Nanobody mutations against a Nocardiaceae GAF and ANTAR domain-containing protein

The surface covered by the binder was made mostly of helices and loops, with acidic and basic side chains set among hydrophobic ones. It belonged to a GAF and ANTAR domain-containing protein from Nocardiaceae, and the binder was a nanobody. All structures here were computed, and every gain, loss or neutral effect is an estimate rather than a measurement.

Target sequence: MSERRLVHVFEELADALAPGFDTIDLLRTLTHRTVELIAIDAAGILLTDEHGHLTSVASTTEPVHTLEQLEVADARGPCYDCFTAGRPLVNLSRDAASARWPRFQHLSTEVGFGAVHAVPLRLRDQVIGSLNMFCVATGSLSAEDIDTSRALARITAIGLLHKRAASSAQKEAAQLRQALTSRIIIEQAKGMLAESAGCTPAVAFDALRRYARTHGRPLHDVAAEVVHGTLTPPTSG

Starting nanobody: QVQLQESGGGLVQAGGSLRLSCAVSGITVSDYLVYWYRQAPGKQRELVAIIRLRGSTGYADSAKGRFTISRDNTKNTVYLQMDNLKPEDTAVYYCNAQRGYDEYWGQGTQVTVSS

The two are predicted to dock like this:
Amino acid sequence: MSERRLVHVFEELADALAPGFDTIDLLRTLTHRTVELIAIDAAGILLTDEHGHLTSVASTTEPVHTLEQLEVADARGPCYDCFTAGRPLVNLSRDAASARWPRFQHLSTEVGFGAVHAVPLRLRDQVIGSLNMFCVATGSLSAEDIDTSRALARITAIGLLHKRAASSAQKEAAQLRQALTSRIIIEQAKGMLAESAGCTPAVAFDALRRYARTHGRPLHDVAAEVVHGTLTPPTSG
Amino acid sequence: QVQLQESGGGLVQAGGSLRLSCAVSGITVSDYLVYWYRQAPGKQRELVAIIRLRGSTGYADSAKGRFTISRDNTKNTVYLQMDNLKPEDTAVYYCNAQRGYDEYWGQGTQVTVSS
Repeated sequence: MSERRLVHVFEELADALAPGFDTIDLLRTLTHRTVELIAIDAAGILLTDEHGHLTSVASTTEPVHTLEQLEVADARGPCYDCFTAGRPLVNLSRDAASARWPRFQHLSTEVGFGAVHAVPLRLRDQVIGSLNMFCVATGSLSAEDIDTSRALARITAIGLLHKRAASSAQKEAAQLRQALTSRIIIEQAKGMLAESAGCTPAVAFDALRRYARTHGRPLHDVAAEVVHGTLTPPTSG
Repeated sequence: QVQLQESGGGLVQAGGSLRLSCAVSGITVSDYLVYWYRQAPGKQRELVAIIRLRGSTGYADSAKGRFTISRDNTKNTVYLQMDNLKPEDTAVYYCNAQRGYDEYWGQGTQVTVSS
């Protein structure tokens, strides 16, 4: 693994933790950069919600999301247990994992994974979630990769805990809900505008952004009006 | 615009071979993680193989030793060579290219292995 790539990823995460950072963007960045940096094939994040319950908030693939949902529903599994124990659960054999979590291991095998590893999102005694790492092949992560994953998880946990300390749980939950809602409506507006104007989704998105910027309006409000049929931004260039 | 086009599926007898192709346009395929998935009726979609940015590969236990994923950067195409096919390999096979927030799926190609 290149030391320059590692430094660049940590710089990116540190920049993403600037005041006012978007929680969803941070979590997605963490999962994707972990897959690029460490010898794993997919990643996901379990994070406590506003009520203290663990939820699946990021995943690089659909199978990861499915497995995380199972763990949350069962209140058990390698990623869930990593969170409750506050310690890494890495390099367990398939037999050991099958004995501890037979439903998880069965589904994990069915969706094509041979190994799962988890490290906690933790600062000191505060554990708020887990960074979950999945490999198609069976086998172990190197000590270097484990150490890197723990460092990535720690930096992210620091940022999330500082954000929680600076704002209420209600404000954080509202921002998360708004960001998810905004993404859905922006994608809908993009698709509708692309179809009606006969342009690509990229051109439609640029038209939405340009209109919002020119009129000093939030992008999600413009998108909502497009979806509801009350606005049709020009798409020409 | 980005398109992933799978081809090479069909009907084959057990013990036979097929080579699936995922022809990619609109992106440079070597910049993406590329997965092959399959989905049999009534079952969860399963990861079968991955080829990573630097060219290393990974295989699910169900495929290891029988399937080989490869990439031809000059043709911007990813392949799945499937040997010693079994009836349980019957599924629709999908290629998937992923980098950060960019994720693209093909439409799939049917593989049917008769006993």

Numbering runs sequentially along each chain. At the start, binder Y35, I50 and R52 gathered around target D41, CDR3 lay against the helix carrying target D25, R28 and H32, and the framework reached target P63, R94, V111 and F113. Each step mutated the binder and was compared with the baseline, the best design up to that point.

Step 1. With Y59L in CDR2, the predicted hold on the target was far firmer. Tyrosine and leucine both only grazed target V136 and A137, although binder Q98 newly rested against target H32. An aliphatic side chain may suit this nonpolar edge, but the contacts hardly explained so large an effect. Y59L entered the baseline.

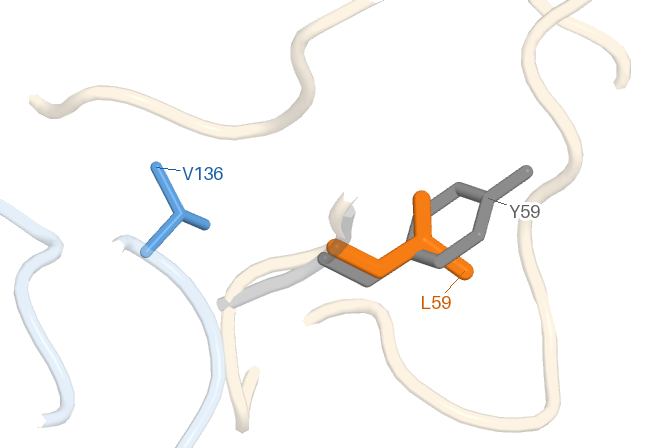
Y59L beside target V136, with the old side chain in gray, the new one in orange and target residues in blue. In every panel, a dashed line is a polar contact in that particular model; some don't hold up in repeat predictions, and the text doesn't count them.

Step 2. The computed verdict on Q98R in CDR3 was a large loss. Glutamine had lain against target H32 and T60, hydrogen bonding to H32 and the T60 backbone. The arginine variant could not be placed reliably, perhaps because a longer, charged side chain fitted this polar site poorly. Q98 stayed.

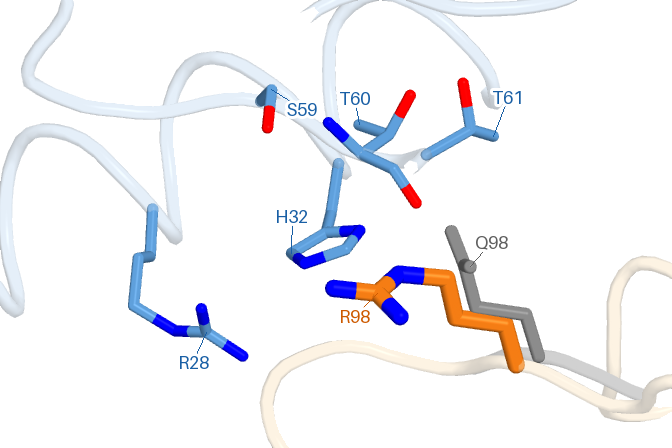
Q98R with target R28, H32, S59, T60 and T61.

Step 3. Taking on Y35T in CDR1 was expected to cost the binder heavily. Tyrosine had hydrogen bonded to the backbone of target D41 and leaned on target T61, and the variant had no dependable binding geometry. Threonine also carries a hydroxyl, but was probably too short to deliver it. Y35 was retained.

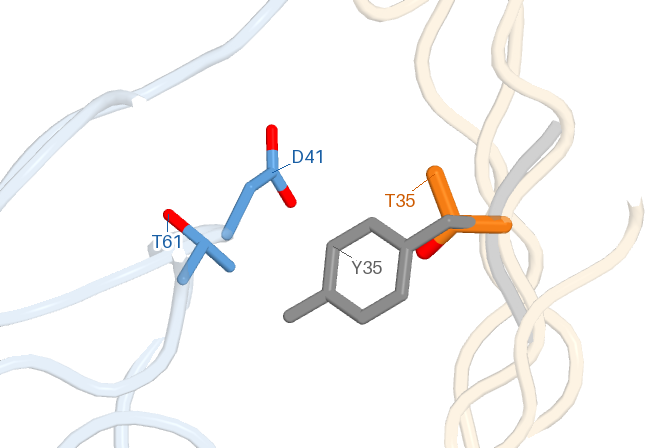
Y35T laid onto the earlier design's pose, with target D41 and T61.

Step 4. In the L33G variant, modelled recognition of the target was much poorer. This CDR1 leucine had made a hydrophobic contact with target V35, and without it the binder's position became uncertain. Glycine removes the side chain and frees the backbone, either of which could have mattered. The mutation was dropped.

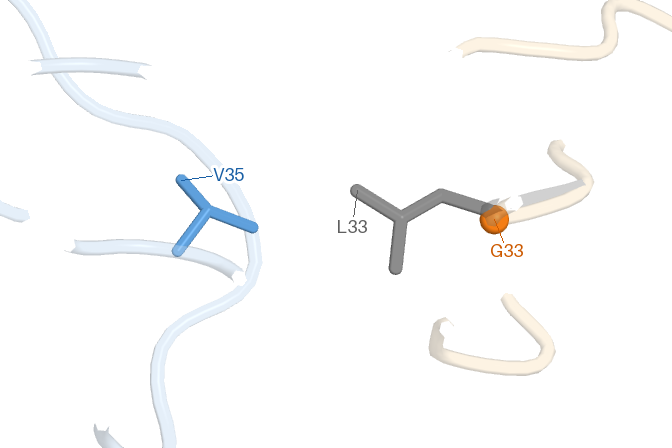
L33G laid onto the earlier design's pose, with target V35.

Step 5. According to the model, Q98Y lowered affinity sharply. As with arginine, no trustworthy complex emerged to replace glutamine's contacts with target H32 and T60. Both substitutes were larger, suggesting that the site had little spare room. The baseline stood.

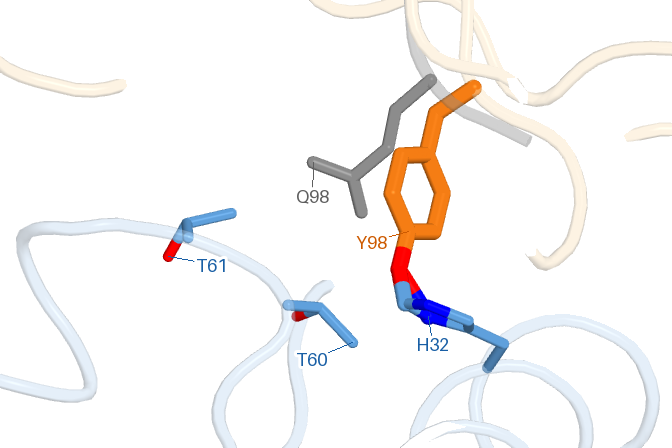
Q98Y with target H32, T60 and T61.

Step 6. G100Y in CDR3 pushed predicted binding steeply downward. Tyrosine kept glycine's backbone hydrogen bond to target H32, and it both touched and hydrogen bonded to target T29. However, binder Q98 no longer rested on H32. The ring may have disturbed the loop's seating, so added contacts were no guarantee of a better design. G100 stayed.

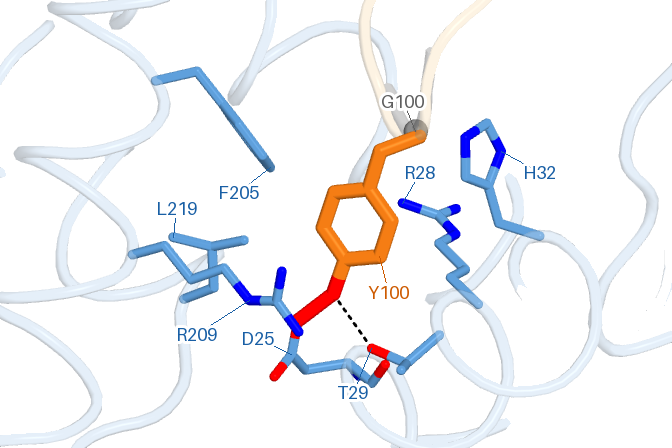
G100Y, with the old binder laid onto the new pose, among target residues including D25, R28, T29 and H32.

Step 7. With I50Y in CDR2 and Y101L in CDR3, the computed hold was far looser. Binder I50 had sat against target D41, while binder Y101 had hydrogen bonded to target D25 and touched target R28. The variant gave no credible arrangement, and the blame could not be divided between the mutations. Neither was kept.

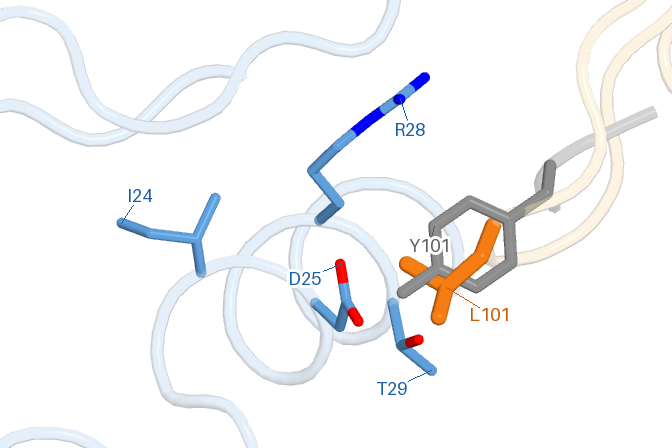
Y101L with target I24, D25, R28 and T29.

Step 8. The prediction for L59I was a gain. Isoleucine brushed target V136 and A137 just as leucine had, leaving the result unexplained by contacts. Its branching near the backbone may have suited the nanobody's local strand structure. I59 joined the baseline.

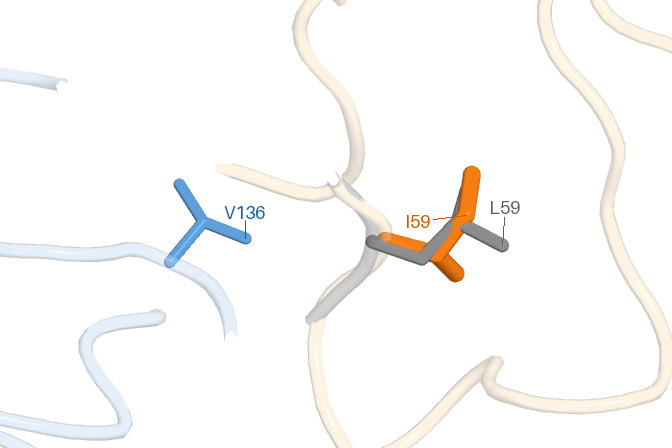
L59I beside target V136.

Step 9. Adopting R52L in CDR2 was expected to bring a large loss of binding. Arginine had formed a salt bridge with target D41, which leucine cannot do, and the variant's placement was unreliable. The charge pair therefore looked like an anchor, and R52 was retained.

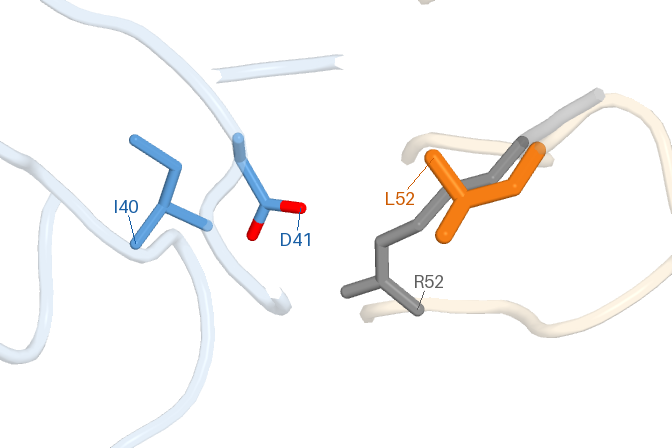
R52L laid onto the earlier design's pose, with target I40 and D41.

Step 10. In the L33R variant, predicted recognition roughly equalled the baseline's. Arginine preserved the contact with target V35, adding a hydrogen bond to the target I40 backbone and a salt bridge to target D41. Elsewhere, binder R45 paired with target E62, and binder Y101 hydrogen bonded to target T29. The cost of taking polar groups out of water may have offset these additions. The baseline was unchanged.

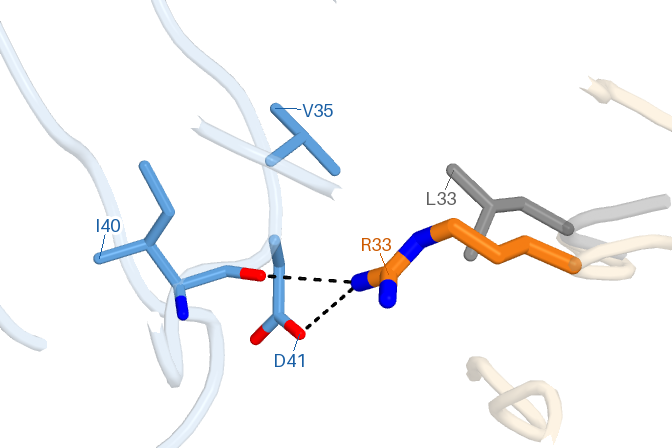
L33R with target V35, I40 and D41.

Step 11. Per the model, L33R together with G100E boosted affinity. Binder R33 still touched target V35, but now hydrogen bonded to target H32 and formed a salt bridge with target E36. Where glycine had offered only a backbone hydrogen bond to H32, binder E100 lay along target R28, T29 and H32, hydrogen bonded to T29 and paired with the target's own R33. It also came near the like-charged target E12. Since L33R alone had been neutral, the glutamate probably made the difference by complementing the helix's basic residues, though it may have needed its partner mutation. Both entered the baseline.

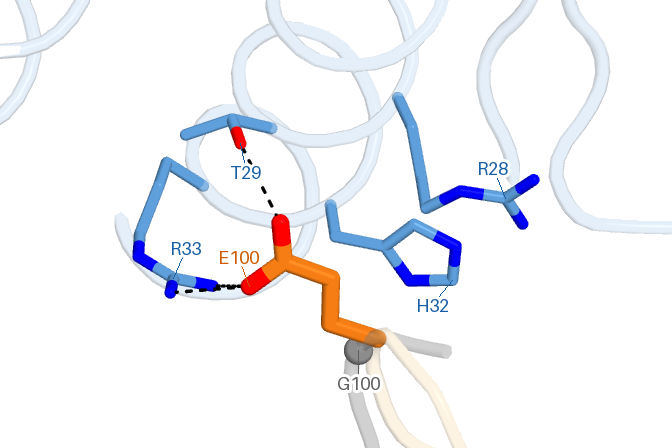
G100E with target R28, T29, H32 and R33.

Step 12. Y101F left modelled binding about where it was. In this baseline, binder Y101 merely rested against target R28, and phenylalanine did the same, so the hydroxyl appeared dispensable. Binder L53 lost touch with target E36 at no evident cost. Y101 stayed.

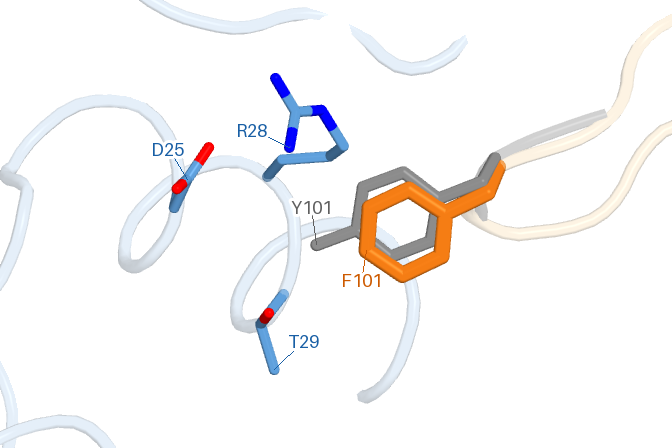
Y101F with target D25, R28 and T29.

Step 13. With R52N, the predicted hold was looser. The salt bridge to target D41 vanished, asparagine found no lasting partner, and binder L53 left target E36. Polarity alone apparently could not replace arginine's reach and charge, so R52 remained.

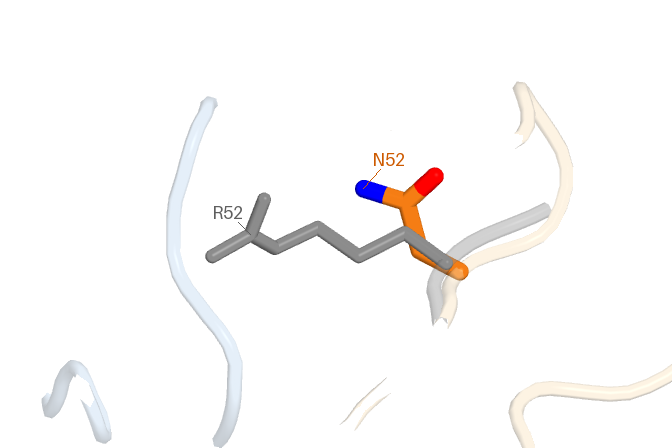
R52N, with the old binder laid onto the new pose and no target residue close enough to be drawn.

Step 14. The computed verdict on Y101Q was essentially no change. Glutamine only skimmed target R28, and binder E100 lost its contact with that residue too. Close contact with R28 thus seemed to matter little in this background. The mutation was not carried forward.

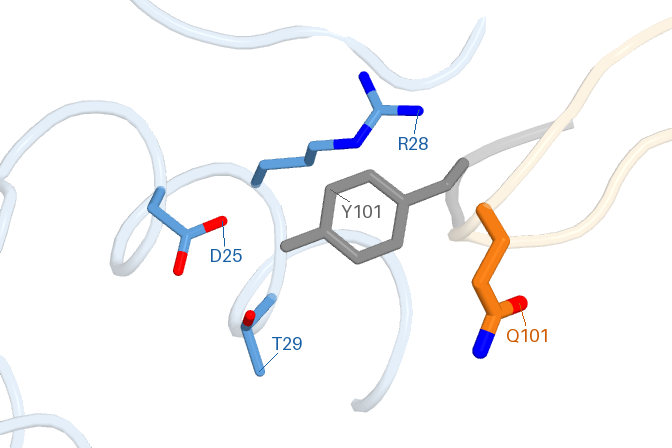
Y101Q with target D25, R28 and T29.

Step 15. Taking on I59Y and Q98R together was expected to weaken binding greatly. Binder I59 had been near target V136 and A137, and binder Q98 had engaged target H32 and T60, but the variant could not be positioned with confidence. Q98R had done similar damage alone in step 2 and may have sufficed here. Both were discarded.

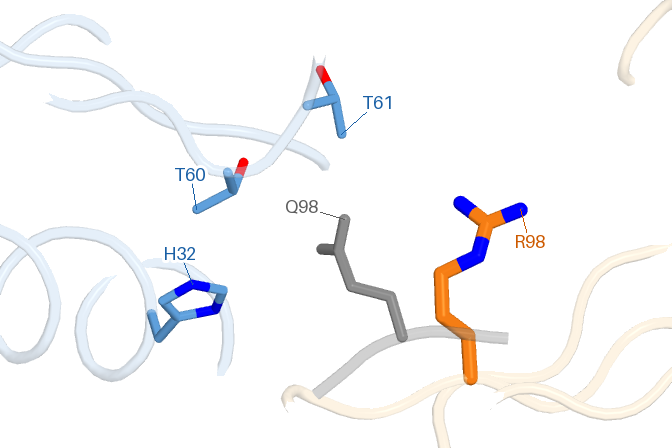
Q98R with target H32, T60 and T61.

Step 16. With Y35F and Y101I, modelled recognition was poorer. Phenylalanine lost the hydrogen bond to the target D41 backbone and scarcely reached D41 or target T61. Isoleucine gave up target R28 and just grazed target H32. Binder R33 and L53 both lost target E36, while binder E100 traded its unfavorable neighbor, target E12, for E36. Given the tolerance seen at position 101, the missing Y35 hydroxyl was the likelier cause, but neither mutation was isolated. Neither was kept.

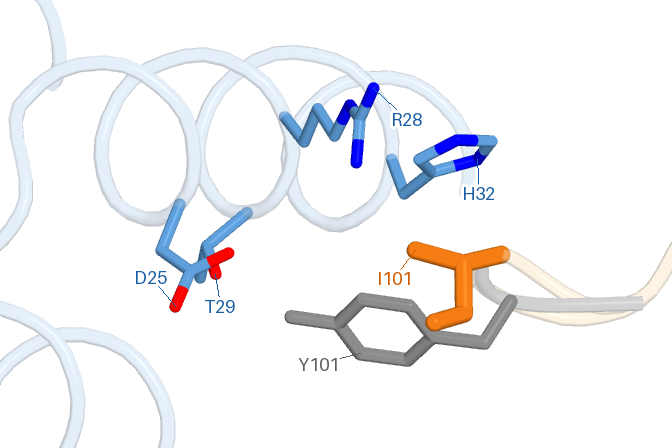
Y101I with target D25, R28, T29 and H32.

Step 17. According to the model, I59Y alone lowered affinity. Both residues made only glancing contact with target V136 and A137, so the contacts again offered no explanation. The result did agree with steps 1 and 8, which favored aliphatic side chains here. I59 stayed.

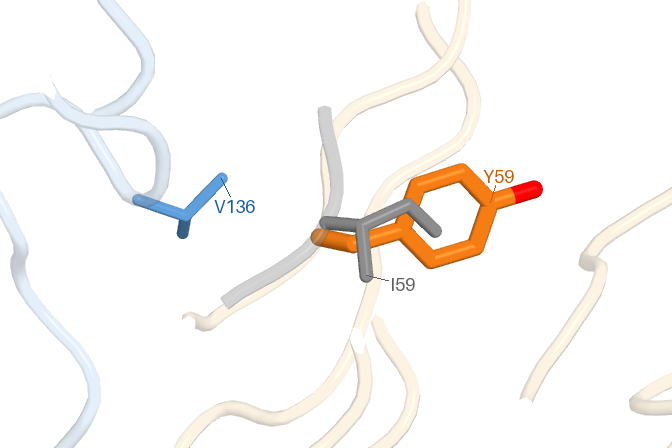
I59Y beside target V136.

The best design came from step 11 and differed from the start by L33R, Y59I and G100E. Its interface was modelled with confidence, and it was predicted to bind far better than the starting nanobody.

Final nanobody: QVQLQESGGGLVQAGGSLRLSCAVSGITVSDYRVYWYRQAPGKQRELVAIIRLRGSTGIADSAKGRFTISRDNTKNTVYLQMDNLKPEDTAVYYCNAQREYDEYWGQGTQVTVSS

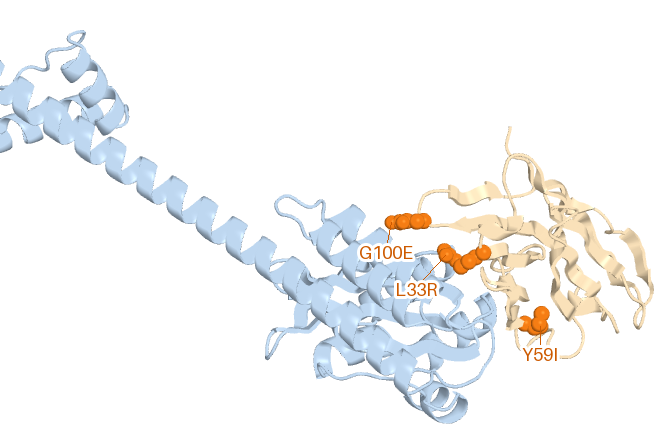
The whole final complex, with the target in pale blue, the binder in pale orange and the side chains that differ from the start as orange spheres.

Overall, the predictions favored a binder that met target D41 with arginine at position 52 and tyrosine at 35, and met target H32 and T60 with glutamine at 98. Position 33 needed a side chain able to reach target V35. Arginine there, combined with glutamate at 100, complemented target E36 and R33. Position 59 did best with isoleucine despite its marginal contact, while 101 accepted tyrosine, phenylalanine or glutamine in the later baseline. Framework contacts, including binder L47 with target V111 and F113 and binder D61 with target R94, completed the interface but went untested.

The predictions argued against neutral replacements at 52, threonine at 35, glycine at 33, larger residues at 98, and tyrosine at 59 or 100.